Substitutions in a nanobody directed at a bacterial CYTH domain-containing protein

A histidine, set in a strand on a surface rich in acidic side chains, was the most distinctive residue of the site. The target was a bacterial CYTH domain-containing protein, and the binder was a nanobody (VHH). All structures and binding outcomes here were computational estimates, and none was measured.

Target sequence: MGLEIERKFLVKKELLPKQLPEGDELEQGYLSVEPTVRVRLVTGHDGTRHAELTIKGRGQVSRPEFNYPIPHEDAEALLRMCSRTLRKVRRELGRFTLDHFRERDLWLAEIELGDERESFERPAWLAEEVTHDPDYSNSRLATPRRAG

Starting nanobody: QVQLQESGGGLVQAGGSLRLSCAASERSFRVFSMGWFRQGPGKEREFAAAISRRGYVTYYADSVKGRFTISRDNDKNTVYLQMNSLKPDDTAVYYCAATLSSLGRFYALERQYYYWGQGTQVTVSS

In silico complex, binder last:
Amino acid sequence: MGLEIERKFLVKKELLPKQLPEGDELEQGYLSVEPTVRVRLVTGHDGTRHAELTIKGRGQVSRPEFNYPIPHEDAEALLRMCSRTLRKVRRELGRFTLDHFRERDLWLAEIELGDERESFERPAWLAEEVTHDPDYSNSRLATPRRAG
Amino acid sequence: QVQLQESGGGLVQAGGSLRLSCAASERSFRVFSMGWFRQGPGKEREFAAAISRRGYVTYYADSVKGRFTISRDNDKNTVYLQMNSLKPDDTAVYYCAATLSSLGRFYALERQYYYWGQGTQVTVSS
Repeated sequence: MGLEIERKFLVKKELLPKQLPEGDELEQGYLSVEPTVRVRLVTGHDGTRHAELTIKGRGQVSRPEFNYPIPHEDAEALLRMCSRTLRKVRRELGRFTLDHFRERDLWLAEIELGDERESFERPAWLAEEVTHDPDYSNSRLATPRRAG
Repeated sequence: QVQLQESGGGLVQAGGSLRLSCAASERSFRVFSMGWFRQGPGKEREFAAAISRRGYVTYYADSVKGRFTISRDNDKNTVYLQMNSLKPDDTAVYYCAATLSSLGRFYALERQYYYWGQGTQVTVSS
């Protein structure tokens, strides 16, 4: 039985293709960081919308992750209650998810692997791995919510 | 709201094959991880297979590994379960399920999946 492994990388943005696939808009905020209580609103490039509430358990032997779809209107209200938020555009580029954090002018790439030792092609735009760098966690990349 | 509809069930002799399909009503199908669960007569519902949002990572219960293959076509908003070398013990109602979460180590937990289809019956005769 394989475990899902996600690895995260910095991106050499100057080497990205000039034309990128259409992206989804993600807005997310944290009602709590530890334990994690996160609200996420996704607006697809085709106009569809999804929102979710995520709760992750603390450092225990088992840490279940609970994800609940919530109404879009509730997600908007909950996001206004969050002290820290982020906005990003998520694109799919080959096997990678490419996230652009517009507020920070930061690009991160993620790849989902079925095995820790699975090899993958490294595009020219892939830079240093930051999988275990806490400075690049979504909760740390979130910033104080801007007024209006 | 995503609505899921399974099809492709039926009666098959042991050793035979079936292909189940699950069509989603939602245009943003690609944002969902997908799973197949099954419930045999008098049994609790159990995990069979799951596939990540983009289809690159798959998971299987030990009881079906090597015989079943999960796949997806995000352009058709459809997930598939190819079932080969069927055994009478594979007789069950098969349910398609969806979640917004990445699957991680909780891919087999029913409560991680919020949207469920109505199920399709697969009967494998001796």

Residues are numbered sequentially along each chain, not by an antibody scheme. In the starting model, that histidine, target His50, lay against Glu26 and Phe32 of the binder's CDR1. CDR2 met the target around Glu92, Arg95 and Glu112, while CDR3 reached the target's N-terminus and the stretch from Arg63 to Pro69. Each candidate was built on the best design so far, the incumbent, and compared with it.

1. The predicted binding verdict for p.Phe106Asn was an improvement. In CDR3, Phe106 had rested against target Arg63, Pro64 and Glu65, whereas the smaller, polar asparagine only grazed Glu65 and Asn67. Elsewhere, binder Arg30 gained contacts with target Glu92 and the Glu22 backbone, and binder Val31 met target Val42, although CDR1 gave up contacts with His50 and Thr48. Removing the ring may have let the other loops settle more favorably. This candidate became the incumbent.

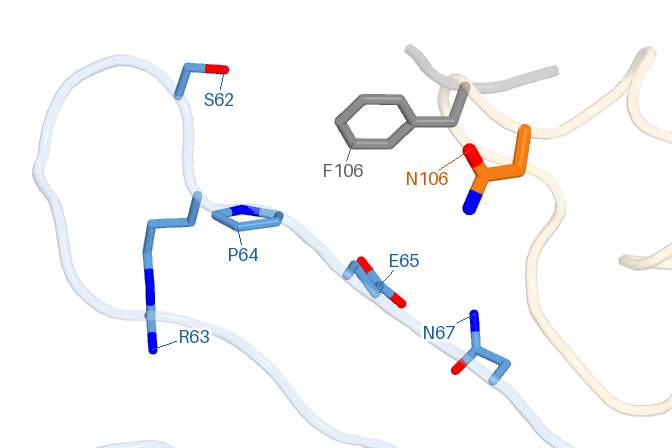
The p.Phe106Asn substitution, with the old side chain in gray, the new one in orange, and target residues including Arg63, Pro64, Glu65 and Asn67 in blue. These views use one predicted model apiece and draw its polar contacts as dashes; the text goes by what most predictions agree on, which may be fewer bonds.

2. The p.Ser33Thr candidate, set against the incumbent, was predicted to be a weaker binder. Neither side chain at this CDR1 position kept a consistent contact with the target, so direct contacts did not explain the loss. The nanobody shifted, and its Glu26 left target Thr48 while its Arg30 paired with target Asp46. The extra methyl group may have disturbed the loop from within. Ser33 was kept.

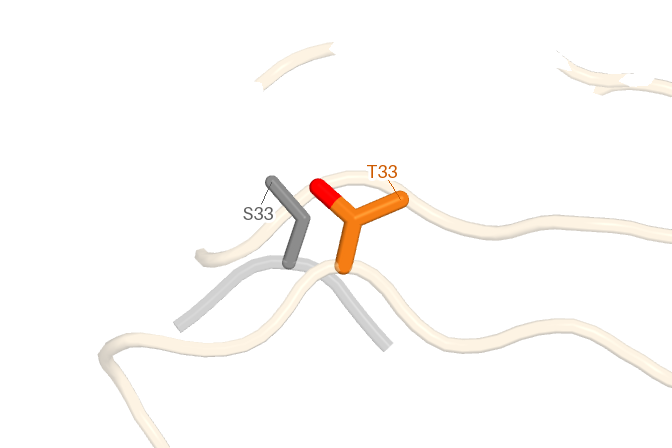
The p.Ser33Thr substitution, with no target residue near enough to be drawn.

3. When p.Arg54Phe/p.Leu100Asn was introduced, predicted binding declined sharply. In CDR2, Arg54 had formed a salt bridge with target Glu92 and hydrogen bonds to the backbone of Gly94, Arg95 and Phe96. In CDR3, Leu100 had lain against target Val42, His50, Ala51 and Glu52. The candidate could not be placed reliably on the target, so its new contacts were unknown. Phenylalanine cannot supply those polar bonds, and asparagine offers less nonpolar surface than leucine, so either could have been responsible. Both were discarded.

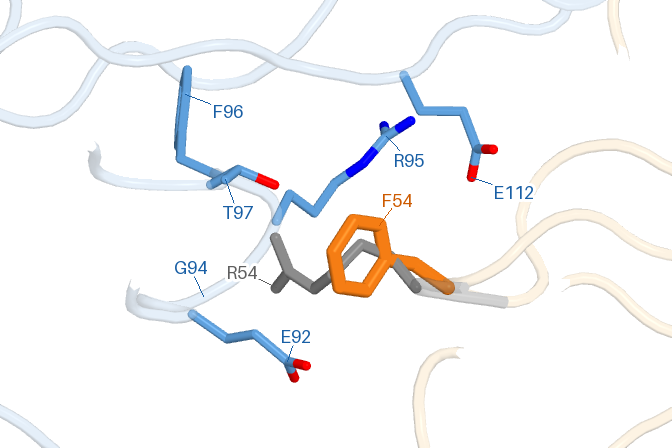
The p.Arg54Phe substitution, shown with target Glu92, Gly94, Arg95, Phe96 and Glu112.

4. Applied to the incumbent, p.Arg30Glu/p.Leu103Ile was predicted to be highly detrimental to binding. Arg30 in CDR1 had made a salt bridge with target Asp24. Glutamate preserved a hydrogen bond to target His45 but put a negative charge beside that aspartate. In CDR3, Leu103 had only brushed target Glu4, and isoleucine found no lasting partner. Binder Tyr59 also lost its hold on the target's N-terminus. Charge repulsion was a plausible cause, though the paired substitutions left it unproven. Neither was retained.

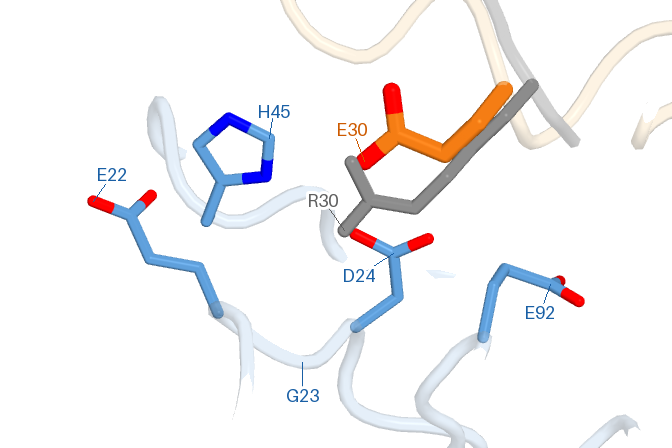
The p.Arg30Glu substitution, shown with target Glu22, Asp24, His45 and Glu92.

5. Swapping in p.Arg54Asn left the nanobody with about the same predicted binding as the incumbent. Asparagine gave up the salt bridge to target Glu92, yet still hydrogen-bonded to that side chain and to the Gly94 backbone. Binder Ser52 lost its bond to target Glu112, while binder Ser102 gained one to target Glu6. A positive charge at position 54 therefore seemed dispensable, perhaps because a neutral hydrogen-bond donor could serve the same region. With no gain, Arg54 stayed.

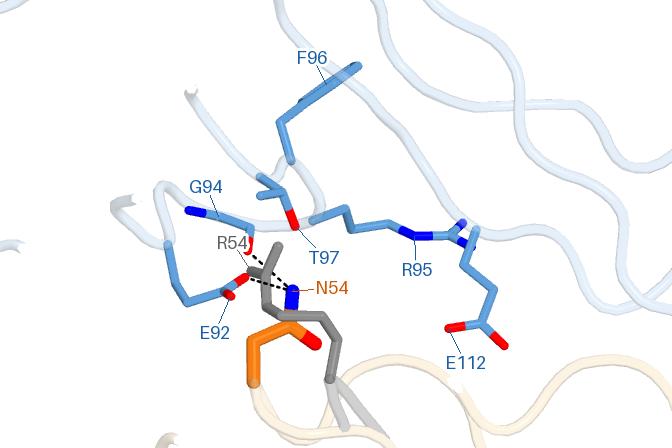
The p.Arg54Asn substitution, shown with target Glu92, Gly94, Arg95, Phe96 and Glu112.

6. With p.Leu103Pro/p.Tyr107Arg, the nanobody was predicted to grip the target better. Both positions lay in CDR3, and neither made close contact. Position 103 traded a glancing touch on target Glu4 for one on Glu112, and Arg107 skimmed target Met1, Gly2 and Leu3, where the incumbent's tyrosine had no stable partner. The binder moved, bringing its Arg30 into a salt bridge with target Asp46 and a hydrogen bond with Thr48. Proline may have stiffened the loop, and arginine may have suited the acidic surface, but their effects could not be separated. Both were carried forward.

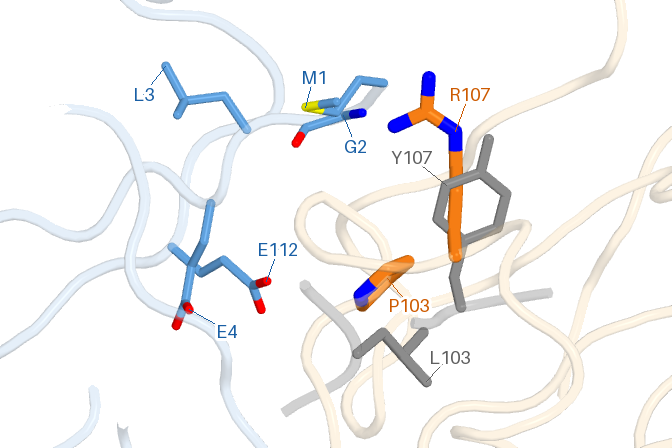
The p.Leu103Pro/p.Tyr107Arg substitutions, shown with target Met1, Gly2, Leu3, Glu4 and Glu112.

7. For p.Val31Leu, the computed verdict was improved binding. Valine at this CDR1 position had touched target His50, and the longer leucine spanned both His50 and Val42. Neighboring binder Phe32 also settled against the histidine, although the backbone of binder Arg27 lost a hydrogen bond to target Thr48. The added nonpolar reach probably covered this patch more completely. The candidate became the new incumbent.

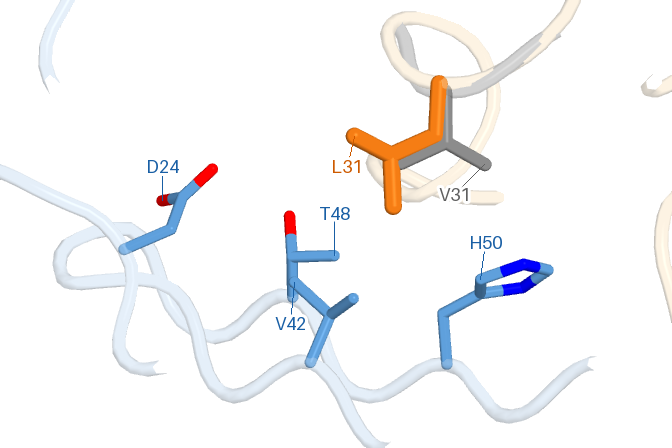
The p.Val31Leu substitution, shown with target Asp24, Val42, Thr48 and His50.

8. Set against the incumbent, the p.Arg30Asn candidate was modelled as a far weaker binder. Arg30 had formed salt bridges with target Asp24 and Asp46, but the short, neutral asparagine scarcely reached Asp24. The nanobody repositioned, its Leu31 came off target His50, and its Glu26 ended up near the like charge of target Asp46. This single substitution suggested that the arginine anchored CDR1, and that removing it with nothing to compensate was costly. Arg30 was kept.

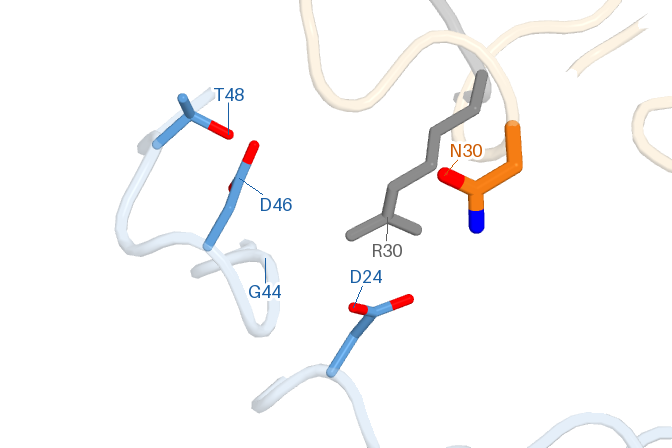
The p.Arg30Asn substitution, shown with target Asp24, Gly44, Asp46 and Thr48.

9. When p.Tyr115Trp was introduced, predicted binding held steady. Both aromatic side chains at this CDR3 position leaned on target Pro69. Small changes elsewhere ran both ways: binder Tyr114 gained a hydrogen bond to the backbone of target Asn67, and binder Leu100 lost contact with target Glu52. Tyrosine apparently already supplied as much ring surface as the proline could use, and it remained in place.

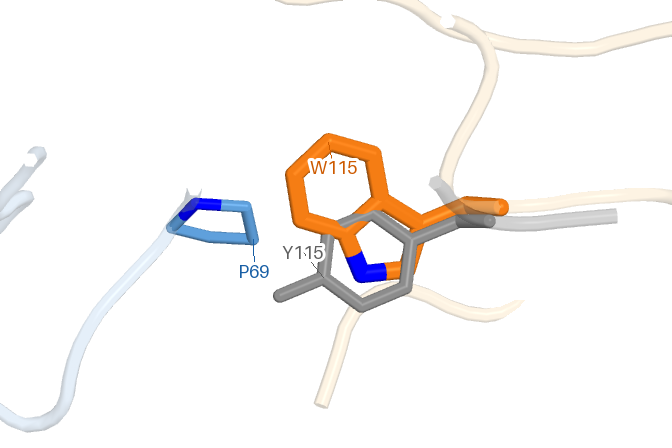
The p.Tyr115Trp substitution, shown with target Pro69.

10. Applied to the incumbent, p.Arg30Leu/p.Leu31Tyr was predicted to be neutral for binding. Leu30 forfeited the salt bridges to target Asp24 and Asp46 and made no persistent contact of its own. Tyr31, however, still covered target Val42 and His50, and it also reached Asp24 with a hydrogen bond. Given the cost of asparagine at position 30, the tyrosine may have taken over part of the anchoring, although neither substitution was tested alone. The incumbent was unchanged.

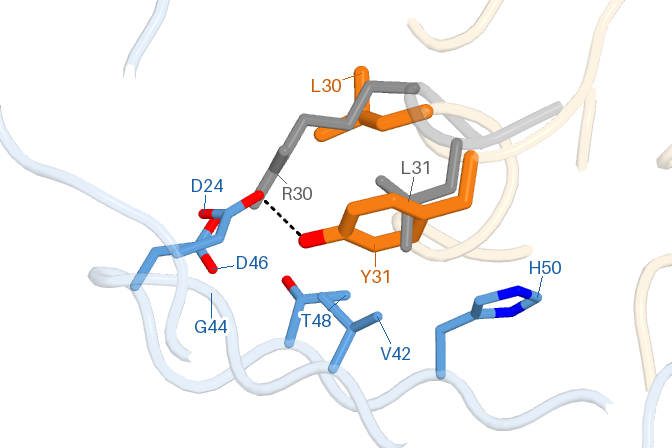
The p.Arg30Leu/p.Leu31Tyr substitutions, shown with target Asp24, Val42, Asp46 and His50.

11. Swapping in p.Val57Tyr gave a nanobody expected to bind much like the incumbent. Val57 in CDR2 had nestled against target Glu112, Leu113 and Gly114. Tyrosine stayed against Leu113 and Gly114 and added hydrogen bonds to target Arg95 and Glu118 and to the backbone of Glu112 and Gly114. These brought no evident benefit, possibly because exposed polar groups must give up bonds to water in order to bond to each other. Val57 was retained.

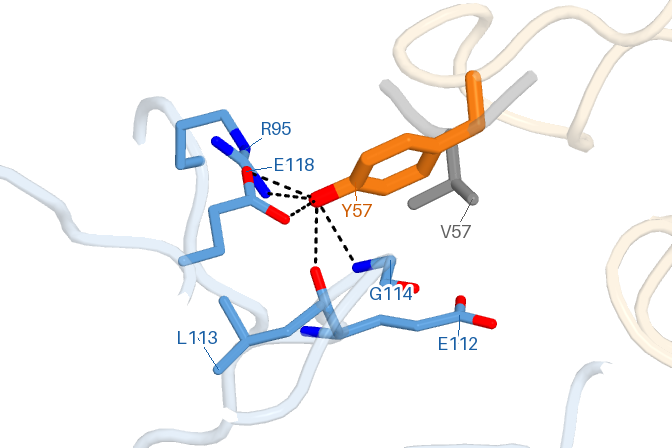
The p.Val57Tyr substitution, shown with target Arg95, Glu112, Leu113, Gly114 and Glu118.

12. With p.Arg30Lys/p.Tyr56Ile, the modelled grip on the target was far worse. Lysine kept the salt bridge to target Asp24 but not the one to Asp46. In CDR2, isoleucine lay against target Arg95, as tyrosine had. The binder shifted, pulling its Leu31 off target His50 and its Val57 off target Leu113 and Gly114. Lysine's compact charged tip may have been unable to span the aspartates, and the loss of the aromatic ring may also have mattered. The pair was rejected.

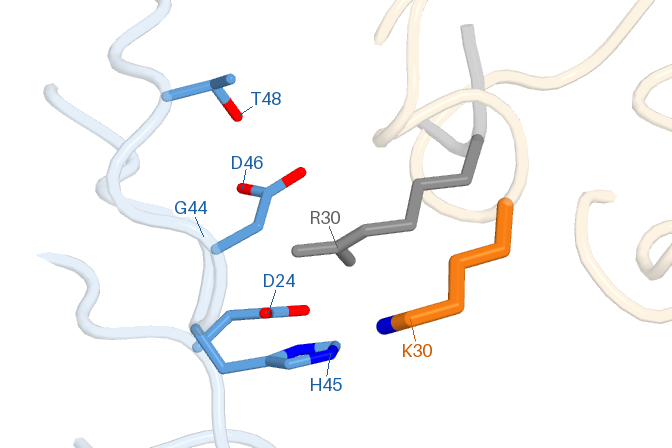
The p.Arg30Lys substitution, shown with target Asp24, His45, Asp46 and Thr48.

13. The predicted verdict on p.Tyr56Gln was worsened binding. Glutamine remained against target Arg95 and even added hydrogen bonds to it and to the Gly94 backbone, while binder Phe32 lost contact with target His50. An aromatic face can interact favorably with an arginine side chain, and the new polar bonds probably did not make up for the missing ring. Tyr56 stayed.

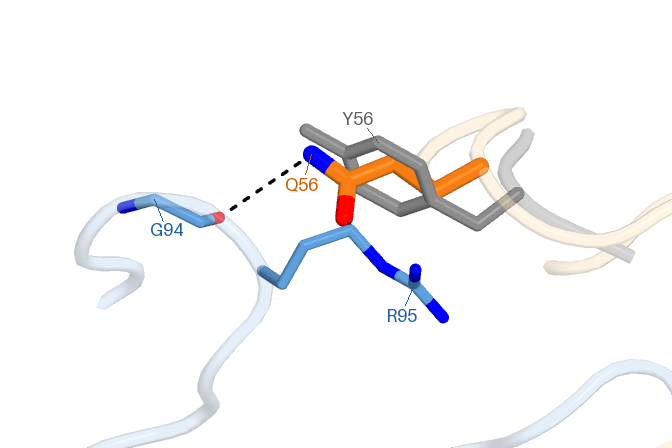
The p.Tyr56Gln substitution, shown with target Gly94 and Arg95.

14. The p.Tyr56Glu candidate, compared with the incumbent, was computed to be a much weaker binder. Glutamate might have been expected to pair with target Arg95, but it lost the tyrosine's contact with that residue and only grazed Gly94. Binder Leu100 also parted from target Tyr68. Nearby acidic groups such as target Glu92 may have disfavored another negative charge, compounding the loss of the ring. The substitution was dropped.

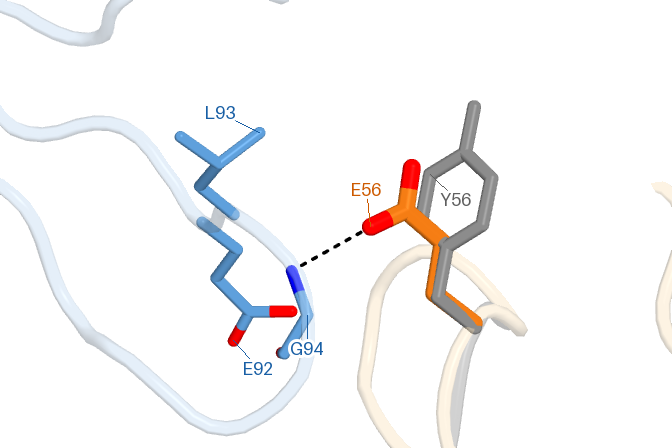
The p.Tyr56Glu substitution, with the old binder laid onto the new pose, shown with target Glu92, Leu93 and Gly94.

15. When p.Ser52Lys/p.Leu100His was introduced, predicted binding declined. In CDR2, lysine replaced the serine's hydrogen bond to target Glu112 with a salt bridge. In CDR3, Leu100 had fitted among target His50, Glu52, Asn67, Tyr68 and Pro69, whereas histidine engaged only His50, through packing and a hydrogen bond. Binder Leu31 also lost that target residue. The reduced packing may have outweighed the new charge pair, though the lysine could itself have been unfavorable. Neither was kept.

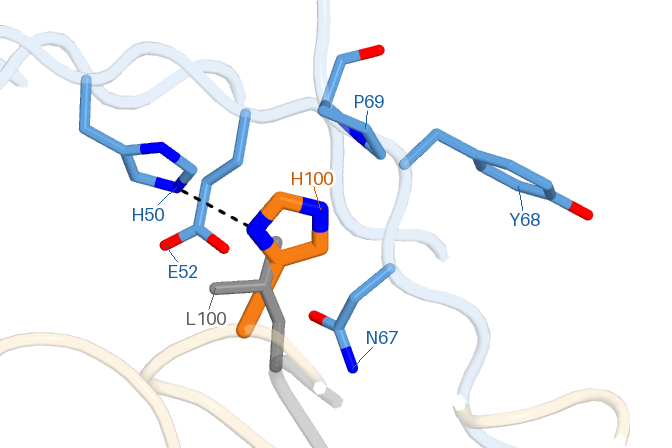
The p.Leu100His substitution, shown with target His50, Glu52, Asn67, Tyr68 and Pro69.

The best design overall was candidate 7, which carried p.Val31Leu/p.Leu103Pro/p.Phe106Asn/p.Tyr107Arg. It was predicted to bind far better than the starting nanobody, and its interface was modelled with confidence.

Final nanobody: QVQLQESGGGLVQAGGSLRLSCAASERSFRLFSMGWFRQGPGKEREFAAAISRRGYVTYYADSVKGRFTISRDNDKNTVYLQMNSLKPDDTAVYYCAATLSSPGRNRALERQYYYWGQGTQVTVSS

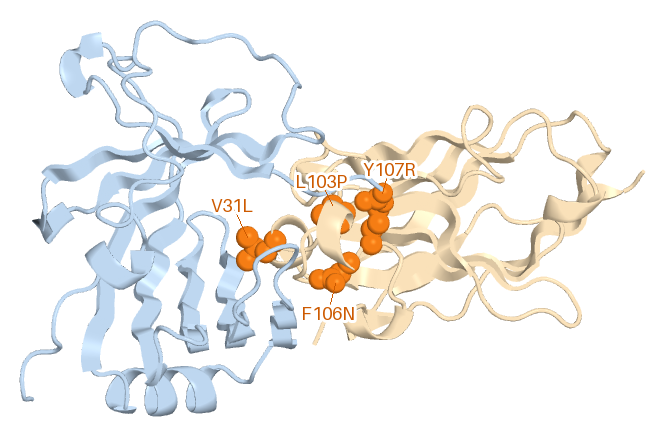
The whole final complex, with the target in pale blue, the binder in pale orange, and the side chains that differ from the start as orange spheres.

In CDR1, the predictions favored arginine at binder position 30, bridging target Asp24 and Asp46, and leucine at 31, covering target Val42 and His50. Every replacement of Arg30 came with a large predicted loss, except leucine accompanied by Tyr31. Serine was preferred to threonine at 33.

In CDR2, they favored a hydrogen-bond donor, arginine or asparagine, at 54 for target Glu92 and the adjoining backbone, and the aromatic tyrosine at 56 against target Arg95. Valine sufficed at 57.

In CDR3, they favored leucine at 100, between target His50 and Pro69, although it was only ever replaced alongside another substitution. Either tyrosine or tryptophan served at 115. Asn106 and the Pro103/Arg107 pair helped despite little direct contact.

The predictions argued against acidic side chains at binder positions 30 and 56, and against giving up aromatic or broad nonpolar packing merely to add a hydrogen bond or salt bridge.